# Reading a nanobody interface on a DUF6841 domain, one mutation at a time

The target is a bacterial DUF6841 domain-containing protein, and the binder is a nanobody, a single antibody domain that holds its target through loops called CDRs. All structures and binding effects below come from computer models; none has been measured in a laboratory. Residues are numbered sequentially along each chain.

Target sequence: MTTEAELAAWVREYSDHFGFSYHAKDPTMMRPYCHVPALGIGGGQVNLISTVEQSDARWAAAHAGLPDDYDHSVLHTVDVTFTSPTAAYVTVNCGRYNKAGEEYVNFDASYVVAQVEEGWRITAWIGHR

Starting nanobody: QVQLQESGGGLVQPGGSLRLSCAASGSISRINIMGWYRQTPGNQRELVATINSGGSTNYADSLKGRFTISRENAENTVYLQMNSLKPEDTAIYYCKYIAIYGDFGVTDYWGQGTQVTVSS

The predicted pose of the binder on its target:
């Protein structure tokens, strides 16, 4: 049974891999964290990610949204609420840092995560605001 | 639901300049990427330039120096200044908007396109 601390560590690993995938120029490195199908929810829209190719394109877009001097992300908080032993709602506060060591952006994000046959996966990304 | 309205296209002589604009309206995300792509008949749309909400730009290598992308975030409008235009720049220019929520890119939107014609 996964503990709150173990799931929080997995979410921090996910966040670290986002940075690593950007610097490696390889959005496919995010695949172990992402369920297909999955939902992107924000701006009054519910968008289905139904293929691996669609998922990869979403990560490529996220990389393209970063400034040229992006260095890494830090999850300042990770708040886990289990709804069952294999499902949770996770909310994070994330800071992004440039190569000069400055936090240039801070945001909240929420995820629905599930432990499927392959392990934990994000099944929905929920935008705040 | 984001709607994009392009303007500023037209006919221009080689060596001339045009400024394209694209205004985004509707459910505007805080983090987004706006940009321009162009298309000639029988070919796929190709990147011209993008600019994210933080002001970071990306250009197609062959267009760097002649084209400048900028944006006015208060009005959700992106501009493409095209200088030293050549006949090979003739194309339909499409505005693109990508909504990003947190760490994930959610949705692409395209404008209807504006024609740019460069002829002597």
């Amino acid at each position: 049974m996964t503990t709150e601390a173990e799931l929080a560590a997995w979410v921090r690993e996910y966040s670290d891999h986002f940075g690593f995938s950007y610097h490696a120029k390889d959005p496919t490195m995010m695949r172990p964290y992402c369920h297909v199908p999955a939902l992107g929810i924000g701006g009054g829209q519910v968008n289905l990610i139904s293929t691996v190719e669609q998922s990869d394109a979403r990560w490529a877009a996220a990389h393209a949204g970063l400034p040229d001097d992006y260095d890494h992300s830090v999850l300042h908080t990770v708040d886990v609420t289990f709804t069952s032993p294999t499902a949770a709602y996770v909310t994070v506060n994330c800071g992004r840092y440039n190569k000069a060591g400055e936090e240039y952006v801070n945001f909240d994000a929420s995820y629905v995560v599930a432990q499927v046959e392959e392990g934990w996966r994000i099944t929905a990304w929920i935008g705040h605001r | 639901q984001v709607q994009l309205q392009e303007s500023g296209g037209g006919l221009v002589q080689p060596g001339g300049s045009l400024r394209l604009s694209c205004a985004a309206s509707g459910s505007i995300s805080r983090i987004n990427i706006m940009g321009w792509y162009r298309q000639t008949p029988g070919n796929q749309r190709e990147l011209v330039a993008t600019i994210n909400s933080g002001g970071s730009t990306n250009y197609a290598d062959s267009l760097k120096g002649r084209f400048t992308i900028s944006r006015e975030n208060a009005e959700n409008t992106v501009y493409l200044q095209m200088n030293s235009l050549k006949p090979e720049d003739t194309a339909i220019y499409y505005c693109k908007y990508i909504a990003i929520y947190g760490d994930f890119g959610v949705t692409d939107y395209w404008g209807q396109g504006t024609q740019v014609t460069v002829s002597s």

How does the starting design sit? In its modelled pose, CDR3 does most of the work. Binder F104 lies among target I49, R58, W59 and W125, while D103 hydrogen-bonds to target Y14 and Y111. The backbones of G105 and V106 bond to R58, T107 bonds to N47, and Y101 meets G42 and G43. At the edge, CDR2's N52 bonds to the backbone of G65, and in CDR1, I33 packs against A64 and G65 while R30 rests on R129. This design is the first reference.

## N52D with I98Y

What if N52 in CDR2 becomes aspartate while I98 in CDR3 becomes tyrosine? The calculation strongly disfavors this mutant, and the reference stays. N52 had bonded to the backbone of target G65, and I98 only grazed A61. The model gives no reliable placement for either new side chain. The negative charge at 52 or the larger ring at 98 may be poorly tolerated, but the pair cannot be separated.

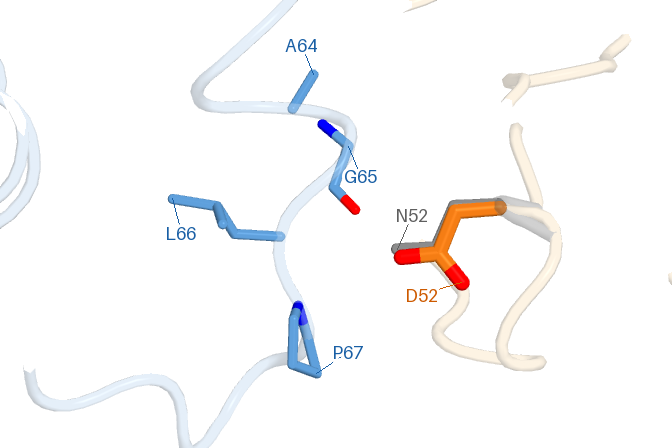
N52D laid onto the earlier design's pose, with the old side chain gray, the new one orange and target residues A64, G65, L66 and P67 blue. In every panel, a dashed line is a polar contact in that particular model; the text counts only contacts that most of the models share.

## I33Y

Can the CDR1 residue I33 be swapped for a tyrosine? This mutant comes out behind in the prediction, so the reference is unchanged. Isoleucine packs against target A64 and G65, two very small residues. No trustworthy pose emerges for Y33, so its contacts are unknown; the larger, more polar side chain probably suits this spot less well.

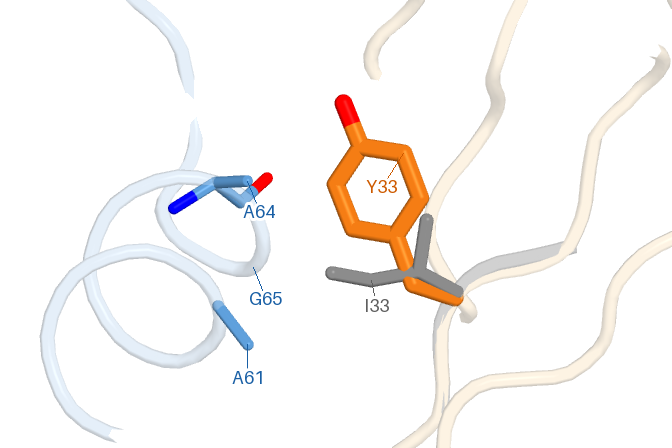
I33Y laid onto the earlier design's pose, with target residues A61, A64 and G65.

## F104L

F104 is the aromatic residue at the heart of CDR3. What does leucine do in its place? The mutant scores above the reference and replaces it. F104 had packed on I49, R58, W59 and W125; L104 gives up I49, keeps the other three, and its backbone now bonds to R58, taking over from the backbone of G105. Elsewhere, S56 gains a bond to the backbone of D68. A likely reason is that the smaller hydrophobic side chain fits among these residues while allowing a slightly different loop arrangement.

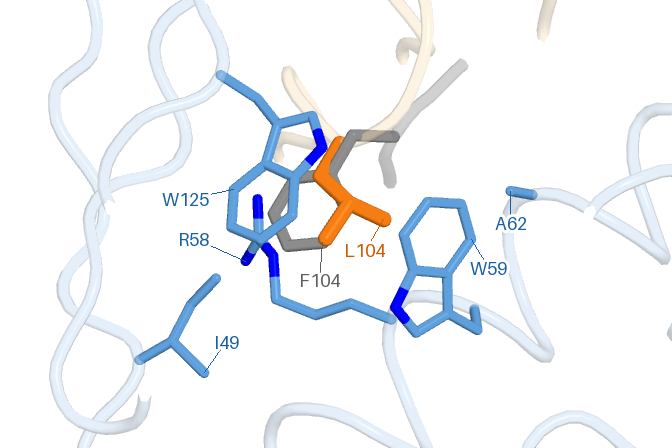
F104L, with target residues I49, R58, W59, A62 and W125.

## R30D

Next comes a charge reversal in CDR1: how does aspartate fare at position 30? The mutation is expected to reduce affinity, and the reference holds. R30 had bonded to the backbone of target N106. D30 instead forms a salt bridge with R129, as opposite charges should. Yet S56 loses its bond to D68, Y101 its packing on G127, and D103 its packing on W59. Perhaps those losses outweigh the new salt bridge.

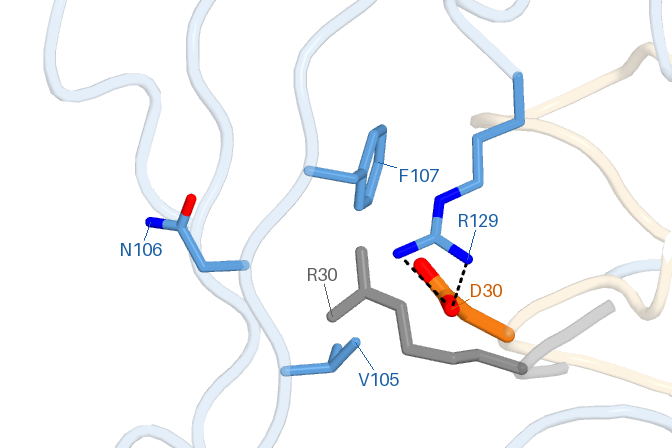
R30D, with target residues V105, N106, F107 and R129.

## V106L

Would a longer hydrophobic side chain help at V106 in CDR3? Computed binding stays about level, and the mutant is not carried forward. The backbone of residue 106 keeps its bonds to target N47 and R58, and L106 adds packing on A61. T107 also gains a bond to the backbone of G42, but S56 loses its bond to D68. The gains and the loss may roughly cancel.

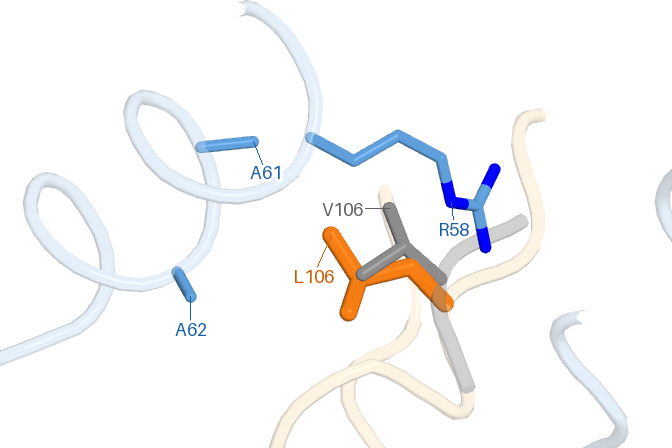
V106L, with target residues R58, A61 and A62.

## T107N

T107 faces a polar stretch of target strand. What does asparagine do there? The calculation favors it, and this mutant becomes the reference. Threonine had packed on Q45 and bonded to N47. N107 keeps both contacts and adds a bond to the backbone of G42, while nearby Y109 gains one to Q45. Y101 does lose its packing on G127. The amide side chain, polar and longer than threonine's, plausibly serves this polar patch better.

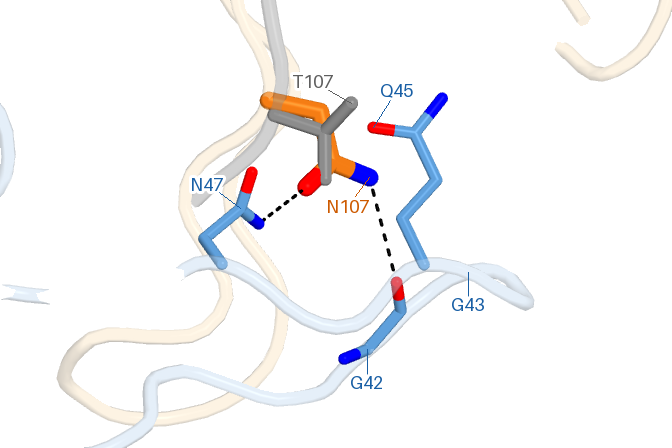
T107N, with target residues G42, G43, Q45 and N47.

## L104F

With N107 now in place, what happens if position 104 goes back to phenylalanine? Computed binding goes down sharply, so leucine stays. F104 regains I49 and still packs on R58, W59 and W125, but the backbone bond from residue 104 to R58 disappears. So do N107's bond to G42 and D103's packing on W125. More packing by one side chain does not make up for this, perhaps because the bulkier ring disturbs its neighbors.

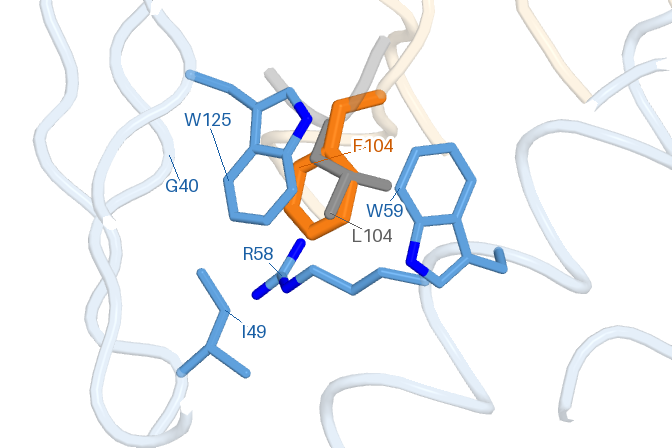
L104F, with target residues G40, I49, R58, W59 and W125.

## D103H with L104M

Now two neighbors change together: D103 to histidine and L104 to methionine. Does the center of CDR3 accept them? The mutant scores far below the reference, which remains in place. D103 had bonded to target Y14 and Y111; H103 only packs, on Y14, F18 and W59. M104 reaches I49 as well as R58, W59 and W125, but without leucine's backbone bond to R58. Losing the acidic side chain's polar contacts is a plausible cause, though the share of each mutation is unknown.

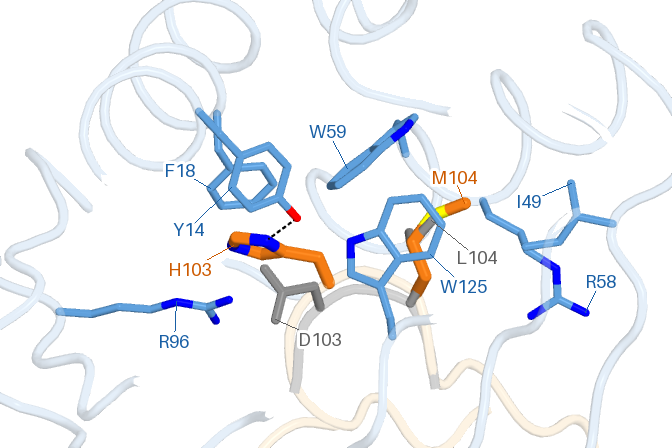
D103H and L104M, with target residues Y14, F18, I49, R58, W59, R96 and W125.

## R30Y with I33H

Back in CDR1, can tyrosine at 30 and histidine at 33 work as a pair? Together they are expected to reduce affinity greatly, and neither is kept. In the reference, R30 makes only slight contact with target V105 and N106, whereas I33 packs on A64 and G65. Neither replacement has a dependable modelled position. Putting a polar ring where isoleucine had packed may be the costlier step, but this pairing cannot prove it.

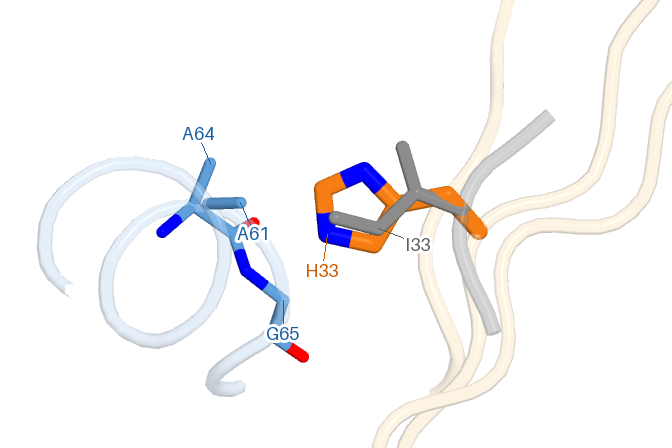
I33H, with target residues A61, A64 and G65.

## S56Y with G102D

What about a tyrosine at S56 in CDR2 together with an aspartate at G102 in CDR3? The pair comes out far behind in the prediction, and the reference stands. S56 had bonded to target D68, through both its backbone and its side chain. G102 lay lightly against R96, F107 and G127. The model cannot settle where the new side chains go, so the contacts leave the cause open. Either added bulk at 56 or bulk and charge at 102 could be responsible.

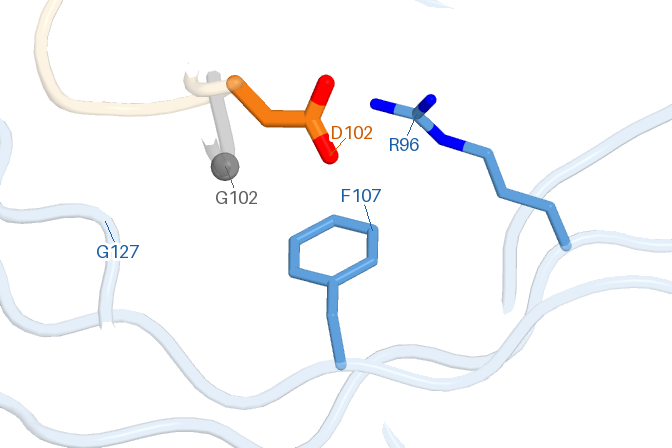
G102D laid onto the earlier design's pose, with target residues R96, F107 and G127.

## N107I

Does position 107 need a polar side chain, or will isoleucine do? The mutant scores below the reference and is dropped. I107 still packs on target Q45, but the bonds to N47 and the backbone of G42 are gone, as are those from Y109 to Q45 and from S56 to D68. Q1 picks up a bond to Q45. Isoleucine's side chain cannot hydrogen-bond, which fits the loss.

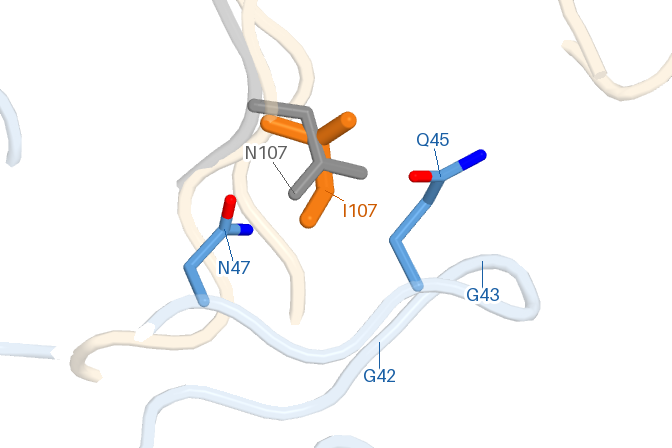
N107I, with target residues G42, G43, Q45 and N47.

## G105T

G105 has no side chain of its own. Is there something to gain from threonine? The calculation strongly disfavors it, and glycine is retained. The contacts alone would suggest otherwise: G105 only skims target G40, I41, G42 and R58, while T105 bonds to the backbones of I41 and W125 and packs on I41 and G42. The listed contacts do not explain the drop.

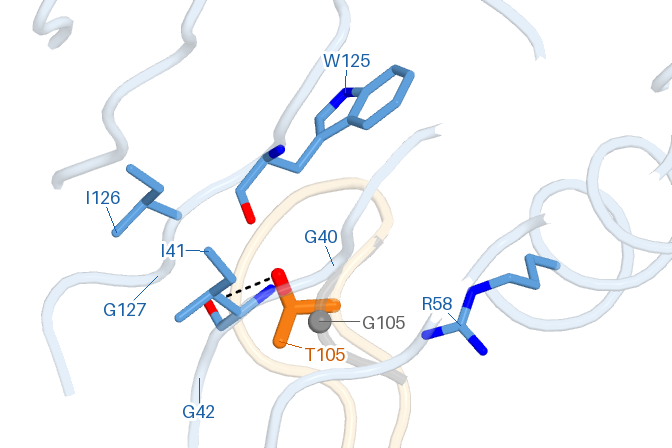
G105T, with target residues G40, I41, G42, R58, W125, I126 and G127.

## D103S

Can serine, small but still polar, stand in for D103? Computed binding falls a long way, and the reference keeps its aspartate. D103 bonds to target Y14 and Y111 and packs on W59, Y111 and W125. S103 has no pose worth trusting. Serine is shorter and uncharged, so it probably cannot replace that set of contacts.

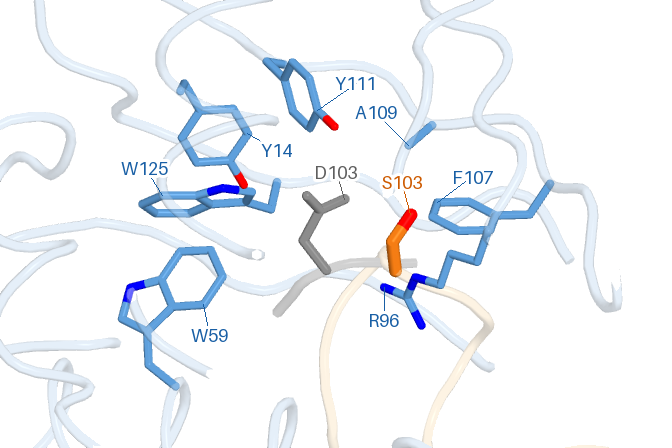
D103S laid onto the earlier design's pose, with target residues Y14, W59, R96, F107, A109, Y111 and W125.

## R30D with V106I

R30D returns, this time alongside isoleucine at 106. How does the pair do? It comes out ahead in the prediction and becomes the reference. D30 again forms a salt bridge with target R129, where R30 had made only slight contact with V105 and N106. I106 keeps the backbone bonds to N47 and R58 and adds packing on R58, A61 and A62. Extra hydrophobic contact and paired charges both fit the gain, but I106 was never tried alone, and the earlier R30D mutant was made before N107 was present. The credit stays shared.

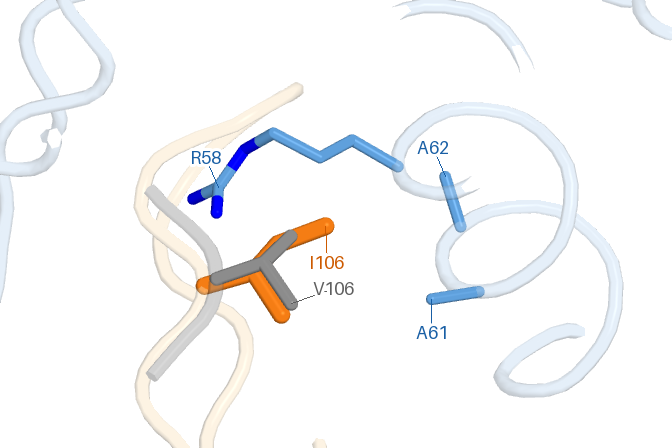
V106I, with target residues R58, A61 and A62.

## G102I

Could a hydrophobic side chain at G102 fill space in CDR3? The mutant is expected to bind far less well, and the reference is kept. G102 lies lightly against target R96, F107 and G127; I102 merely grazes W125, and the whole pose moves. D30 loses its salt bridge with R129, N52 its bond to A64, and S56 its bond to D68. There may simply be too little room here for a bulky residue.

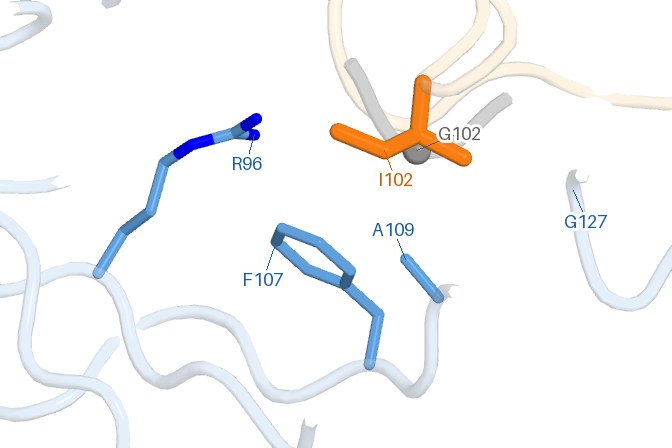
G102I, with target residues R96, F107, A109 and G127.

## The best design

The best design overall is the R30D and V106I mutant, which also carries F104L and T107N. It is predicted to bind far better than the starting design.

Final nanobody: QVQLQESGGGLVQPGGSLRLSCAASGSISDINIMGWYRQTPGNQRELVATINSGGSTNYADSLKGRFTISRENAENTVYLQMNSLKPEDTAIYYCKYIAIYGDLGINDYWGQGTQVTVSS

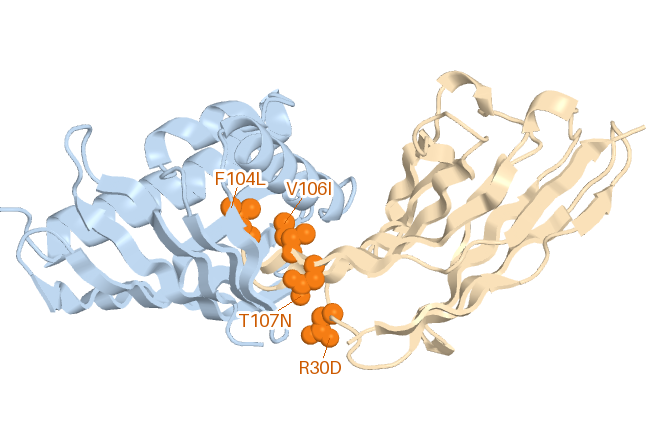
The whole final complex, with the target pale blue, the binder pale orange and the side chains that differ from the start shown as orange spheres.

## What this target wants from a binder

The predictions favor a CDR3 that pairs a hydrophobic center with precise polar contacts. At 104, leucine suits R58, W59 and W125 better than phenylalanine, a preference seen in both directions; methionine was tried only beside D103H. At 103, aspartate should stay to meet Y14 and Y111, since serine fails alone and histidine fails in a pair. At 107, asparagine beats threonine and isoleucine because, it seems, N47 and the backbone of G42 reward a hydrogen-bonding side chain.

At 106, a hydrophobic residue fits beside A61 and A62. Leucine matches valine, while isoleucine succeeds only in company with D30. That aspartate pairs with R129, yet it lowers the prediction when introduced alone in an earlier reference, so its value may depend on the rest of the design.

Around this core, the predictions favor keeping I33 against A64 and G65, and keeping N52 and S56 for their bonds to the A64–D68 stretch, though N52 and S56 were changed only in pairs. They also favor leaving G102 and G105 as glycines. What to avoid is bulk at those glycines, loss of the acid at 103, and judging a mutation by its number of new contacts: T105 and F104 both gain some and still fall well behind.